# Side-chain changes in a minibinder against a bacterial lyase family protein

The target is a bacterial protein of the lyase family.

Target sequence: SPQISALGQLKAACAQVNKDLGLLDAEKADAIIVAAKEIAANEHDDQFPIDVFQTGSGTSSNMNTNEVIANLALEHLGYAKGRYDVINPNDHVNKSQSTNDAYPSGFRLGLYAQVEALLA

Starting binder sequence: MSLREFFRRNPDPDEIFDYVLEQARSLAEAARESGDEGEVERALSAFFSAAQDAFFEVARERQ

The predicted pose of the binder on its target:
């Protein structure tokens, strides 16, 4: 579906930036990007529940996506599914995407304005 | 353009990759000018979390 393809591209972009900035190991990032691009090409639509965008919370749908990507990336690296000690859906796939301990605004003024414009 | 405005325009998936990548790079560059390594990670966390939330919010609106 187009929405699954869009989700794949979102995750690929996140992984690419984390790789570029050294926040995510390059080999793991590359495997994650390949997996996300396969999802973007609709090669793995059967791994997503039919109602992923209809009834679930965004958090549940995001976690399902992270698990699909992690397992595909593990297979690309030659590991069994579920080896989350190697590629973890939270620590690696969802890197820089969690704000459950959201910081108060502490950005410099110019940066804060840039962030606020994007979040409007 | 805000993240919600962007996703509401129903962009092509390739546009999503490009937009997210370009905005994240711009934000990281601005944050890096502070000289505070933690600010880069905090800026990315705010942006990616918001992008994730906006994507699913808009996707659900279309159901």
């Amino acid at each position: 579906s187009p929405q699954i393809s869009a989700l794949g591209q979102l995750k690929a972009a996140c992984a690419q930036v984390n790789k570029d900035l050294g926040l995510l190991d390059a080999e793991k990032a590359d495997a994650i990007i390949v997996a996300a691009k396969e999802i973007a090409a609709n090669e793995h639509d059967d791994q997503f529940p039919i109602d992923v965008f209809q009834t679930g919370s965004g958090t549940s749908s995001n976690m399902n996506t992270n698990e699909v990507i992690a397992n595909l990336a593990l297979e690309h690296l030659g590991y069994a599914k579920g080896r989350y000690d190697v590629i973890n859906p939270n620590d690696h796939v969802n890197k820089s995407q969690s704000t459950n301990d959201a910081y108060p605004s502490g950005f410099r003024l110019g940066l804060y304005a840039q962030v606020e414009a994007l979040l409007a | 353009m805000s993240l919600r405005e962007f996703f509401r325009r129903n962009p092509d998936p390739d546009e999503i990759f490009d937009y997210v990548l370009e905005q994240a790079r711009s934000l990281a560059e601005a944050a890096r000018e502070s000289g505070d390594e933690g600010e880069v990670e905090r800026a990315l966390s705010a942006f990616f979390s918001a992008a994730q939330d906006a994507f699913f919010e808009v996707a659900r609106e279309r159901q």

All structures and changes in binding described here are computational predictions, not measurements.

## 1. Leu3→Pro

The binder mutation Leu3→Pro leaves predicted affinity about the same. Leu3, in the first helix, packs against target Leu118 and shares a backbone hydrogen bond with it. Proline, which has no amide hydrogen to donate, gives up both interactions and rests on target Leu119. A new salt bridge from binder Glu41 to target Lys95 may offset the loss. The starting sequence remains the working design.

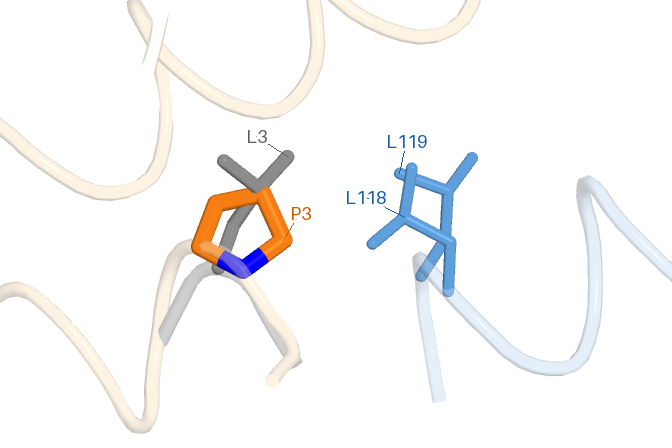
Leu3→Pro beside target Leu118 and Leu119, with the old side chain in gray, the new one in orange and target residues in blue. Dashes in these pictures mark polar contacts in a single prediction; the description keeps to bonds found in a majority of the models.

## 2. Leu21→Gln

Leu21→Gln, in the second helix, makes no appreciable difference in silico. Leucine lies against target Gln16, whereas glutamine lies against target Val17. The position appears to accept a polar side chain as readily as a hydrophobic one. Leu21 stays.

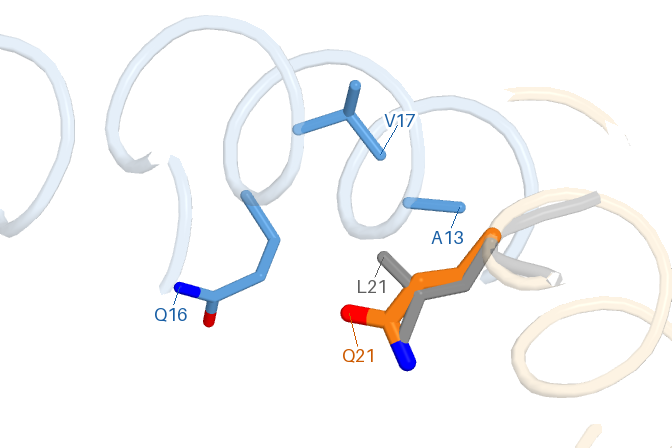
Leu21→Gln with target Ala13, Gln16 and Val17.

## 3. Val20→Ile

With Val20→Ile, predicted affinity holds level. Both branched side chains pack from the second helix onto target Leu10 and Ala13. The extra carbon reaches no new partner, and the working design keeps valine.

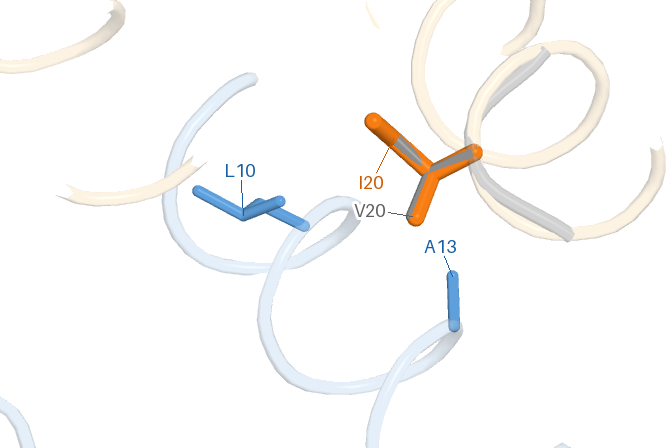
Val20→Ile with target Leu10 and Ala13.

## 4. Glu22→Asp

The Glu22→Asp variant performs much like the working design in silico. Neither acid makes a lasting contact with the target from this second-helix position, so shortening the side chain while keeping its charge plausibly matters little. The mutation is not adopted.

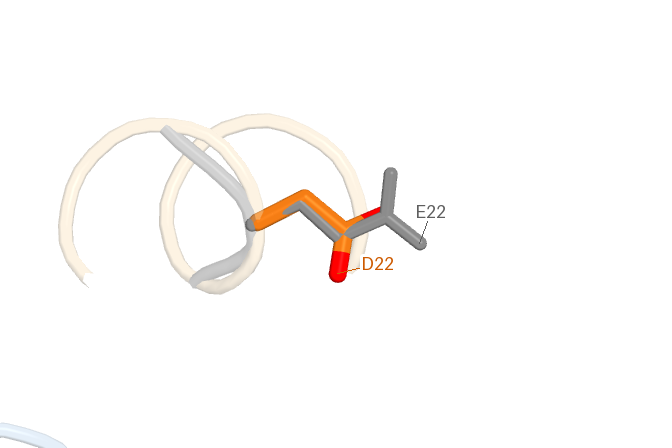
Glu22→Asp, with no target residue near enough to be drawn.

## 5. Phe55→Asn

Predicted affinity is higher with Phe55→Asn. Phenylalanine, in the third helix, packs against target Ala6, Leu7, Leu10 and Phe53. Asparagine trades these contacts for a hydrogen bond to the backbone of target Gln3. Other binder residues adjust: Phe7 reaches target Leu10, and Pro13 forms a backbone hydrogen bond with target Gln9.

Removing an aromatic ring from a hydrophobic patch is usually costly. Here the ring may have been crowding the interface, so that a smaller, polar residue lets the helices settle better. This variant becomes the working design.

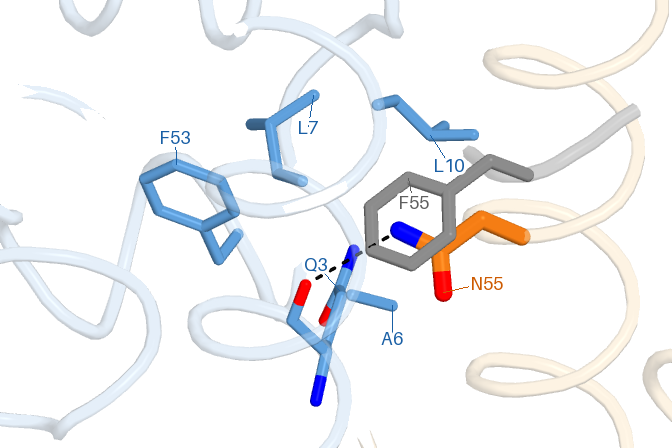
Phe55→Asn with target Gln3, Ala6, Leu7, Leu10 and Phe53.

## 6. Gln52→Ala

Gln52→Ala has little effect on predicted affinity. In the working design, this third-helix glutamine hydrogen-bonds to target Gln97, while alanine only grazes target Leu10. The bond seems dispensable, perhaps because water can satisfy the same polar groups. Gln52 is retained.

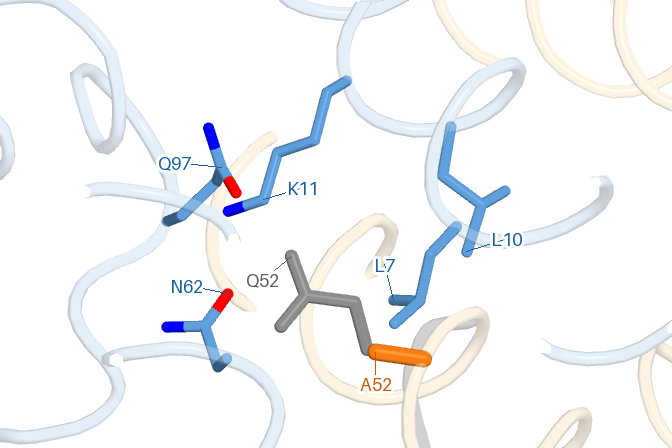
Gln52→Ala with target Leu7, Leu10, Lys11, Asn62 and Gln97.

## 7. Ser45→Ala

In silico, Ser45→Ala is on a par with the working design. The serine, in the third helix, hydrogen-bonds to the backbone of target loop residues Ser96 and Ser98. Alanine lacks the hydroxyl but keeps the main-chain bond to Ser96 and the packing against target Gln97 and Ser98. Close approach to the loop may therefore matter more than the hydroxyl does. Serine stays.

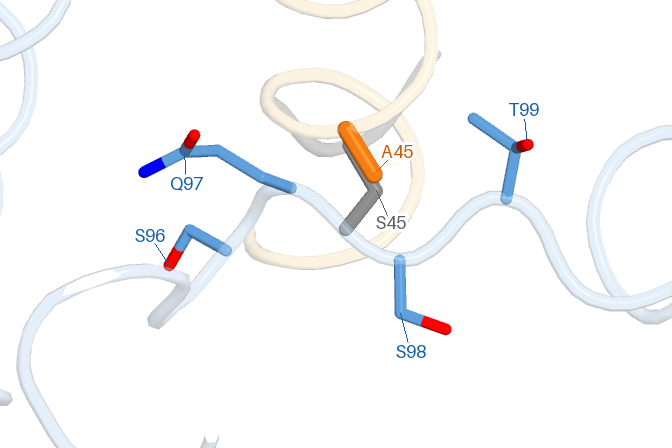
Ser45→Ala with target Ser96, Gln97, Ser98 and Thr99.

## 8. Ala50→Gly

Predicted affinity is essentially unchanged by Ala50→Gly. The alanine methyl group, on the third helix, packs against target Leu119, which glycine scarcely reaches. That small contact appears to contribute little, and the working design is left as it is.

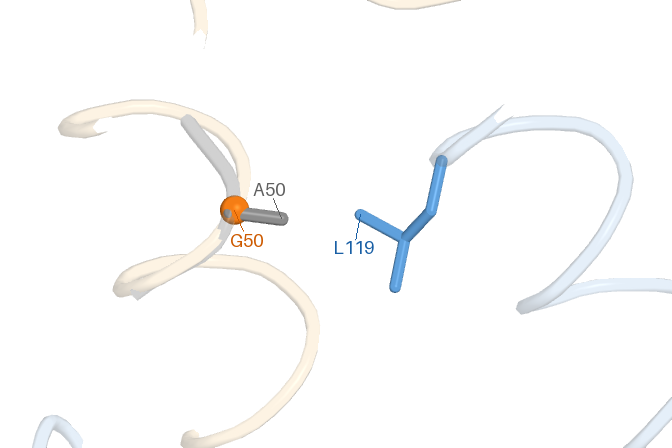
Ala50→Gly with target Leu119.

## 9. Ile16→Val

The Ile16→Val variant neither outperforms nor underperforms in silico. Valine preserves the packing of this second-helix position against target Ala6 and Gln9, suggesting that the additional carbon of isoleucine is not needed. The mutation is not carried forward.

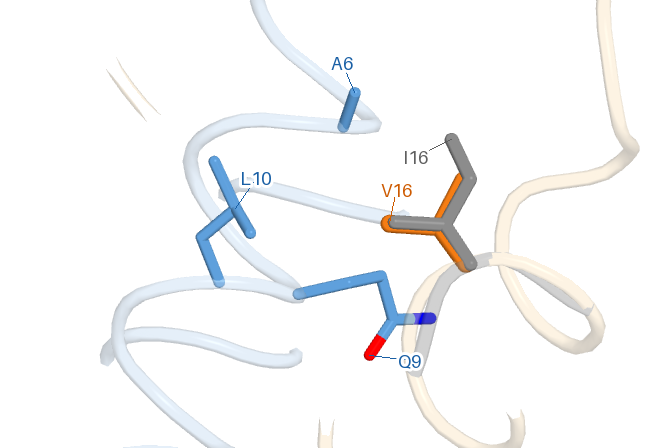
Ile16→Val with target Ala6, Gln9 and Leu10.

## 10. Leu44→Phe

Predicted affinity is far lower with Leu44→Phe. Leucine, in the third helix, fits against target Val17 and Ser96. Phenylalanine keeps both partners and also touches target Leu21, so a shortage of contacts is not the explanation. More likely, the broad, rigid ring fits poorly between the target's helix and loop. Leu44 is kept.

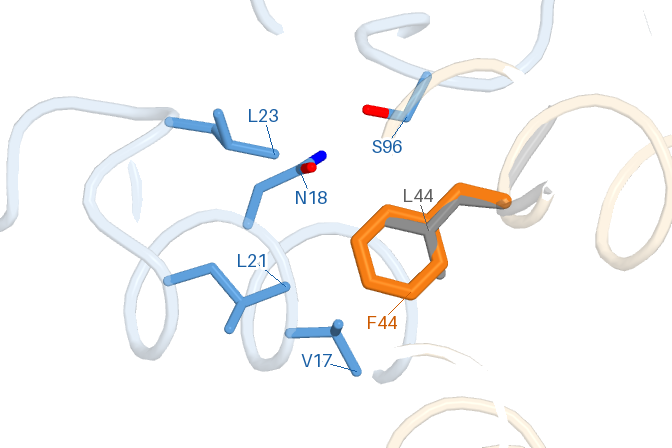
Leu44→Phe with target Val17, Asn18, Leu21, Leu23 and Ser96.

## 11. Val20→Phe

Val20→Phe yields about the same predicted affinity as the working design. The ring still packs on target Leu10 but loses valine's contact with target Ala13. Elsewhere, binder Phe7 leaves target Leu10, and binder Glu39 gains a hydrogen bond to target Tyr112. The interface seems to absorb the larger residue without benefit, and valine remains.

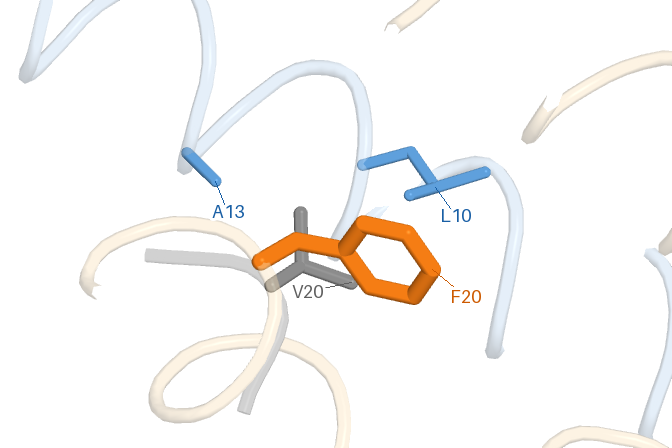
Val20→Phe with target Leu10 and Ala13.

## 12. Ala31→Met

No clear change in predicted affinity follows Ala31→Met. Alanine, in the second helix, touches target Leu111, and the longer methionine extends to target Phe107 as well. Binder Glu39 meanwhile loses its contact with Leu111, so packing may be redistributed more than improved. Ala31 stays.

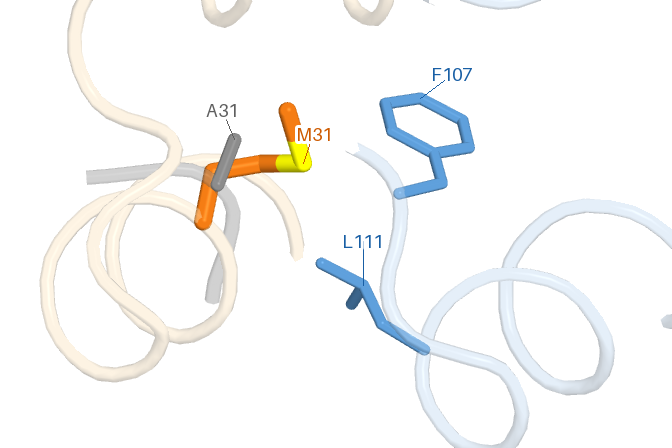
Ala31→Met with target Phe107 and Leu111.

## 13. Leu44→Tyr

The Leu44→Tyr variant underperforms by a wide margin in silico. Tyrosine keeps leucine's contacts with target Val17 and Ser96, adds packing against target Asn18, Leu21 and Leu23, and hydrogen-bonds to Asn18 and Ser96. However, binder Ala28 and Glu39 lose their packing on target Leu21 and Leu111, respectively.

Both aromatic replacements fare badly, which points to the ring as the problem. A side chain too bulky for its site can touch many neighbors while spoiling the overall fit. The working design keeps leucine.

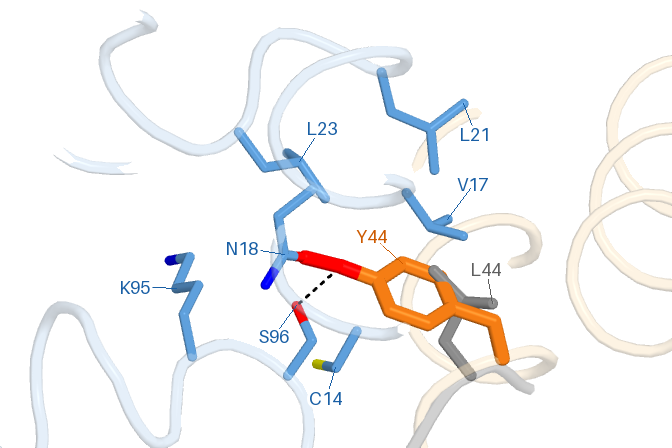
Leu44→Tyr with target Cys14, Val17, Asn18, Leu21, Leu23, Lys95 and Ser96.

## 14. Phe7→Val

Phe7→Val lowers predicted affinity. Phenylalanine reaches from the first helix to target Leu10, whereas valine makes no persistent contact with the target. Yet the Ala50→Gly and Val20→Phe variants lose that same contact without penalty, so it does not fully explain the result. The ring may also support the binder's own fold. Phe7 is retained.

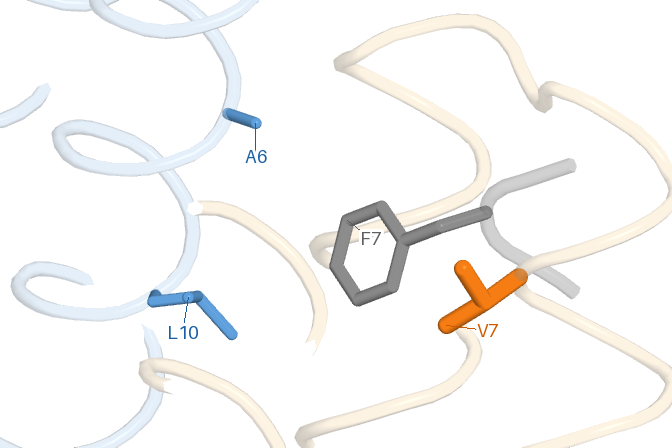
Phe7→Val with target Ala6 and Leu10.

## 15. Ala46→Leu

With Ala46→Leu, the binder outperforms the working design in silico. Alanine, in the third helix, touches only target Tyr103. Leucine packs against target Ala102, Tyr103, Pro104 and Phe107, and binder Arg42 gains a hydrogen bond to the Tyr103 backbone. The larger aliphatic side chain probably fills space left open beside this nonpolar stretch of loop. This variant, which also carries Asn55, becomes the working design.

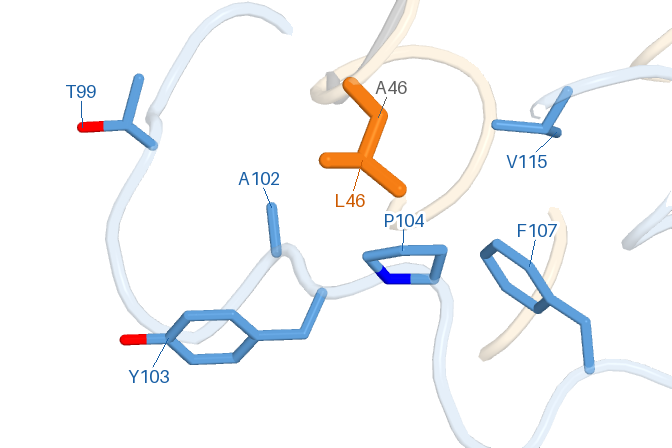
Ala46→Leu with target Thr99, Ala102, Tyr103, Pro104, Phe107 and Val115.

## 16. Val20→Trp

Val20→Trp gives a much lower predicted affinity. Like phenylalanine, tryptophan packs on target Leu10 and loses target Ala13. Distant hydrogen bonds also disappear, from binder Arg4 to the backbone of target Ala120 and from binder Arg42 to that of target Tyr103. The indole may exceed the bulk this site can absorb, although isoleucine and phenylalanine were tested in earlier working designs. Valine is kept.

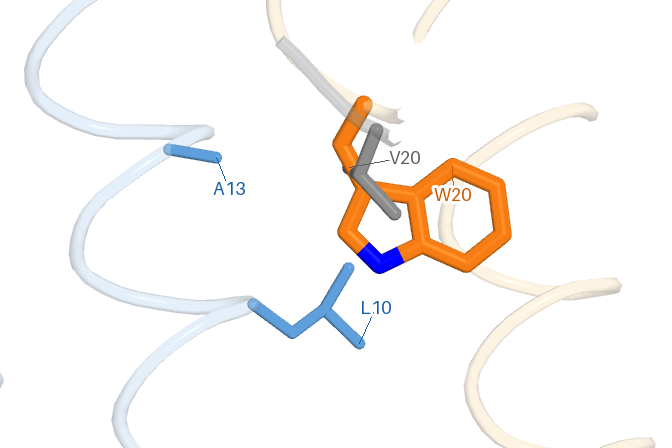
Val20→Trp with target Leu10 and Ala13.

## The final design

The best design carries Phe55→Asn + Ala46→Leu. Its predicted affinity is far higher than that of the starting binder, and its interface is modelled with confidence.

Final binder sequence: MSLREFFRRNPDPDEIFDYVLEQARSLAEAARESGDEGEVERALSLFFSAAQDANFEVARERQ

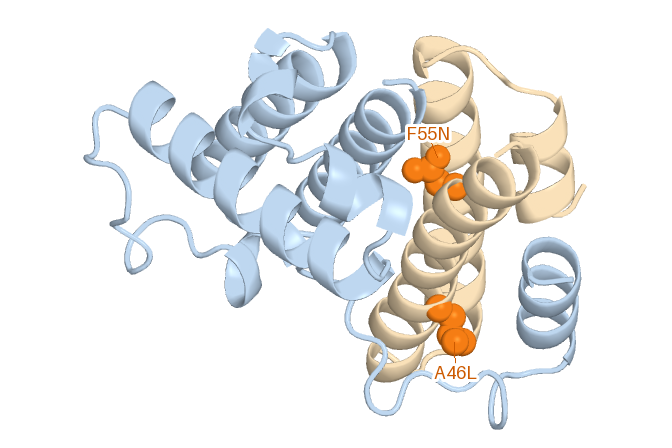
The final complex, with the target in pale blue, the binder in pale orange and the side chains that differ from the start as orange spheres.

## What this target wants from a binder

The predictions favor side chains matched in size to their sites, chiefly along the binder's second and third helices. At binder position 46, they prefer leucine to alanine against the target loop from Ala102 to Phe107. At position 55, they prefer asparagine, hydrogen-bonded to the backbone of target Gln3, to phenylalanine. They also favor keeping Leu44 against target Val17 and Ser96, and Phe7 in the first helix. Valine suffices at position 20, facing target Leu10 and Ala13, though isoleucine and phenylalanine are tolerated.

The modelled interface also rests on binder Phe17, Phe48 and Phe56 and on a salt bridge from binder Arg25 to target Asp20, none of which is tested by mutation. Binder positions 3, 16, 21, 22, 31, 45, 50 and 52 accept the substitutions tried with little predicted effect.

The changes to avoid, according to the predictions, are phenylalanine or tyrosine at position 44, tryptophan at position 20 and valine at position 7. Added contacts appear to help only where the target has room for the side chain that makes them.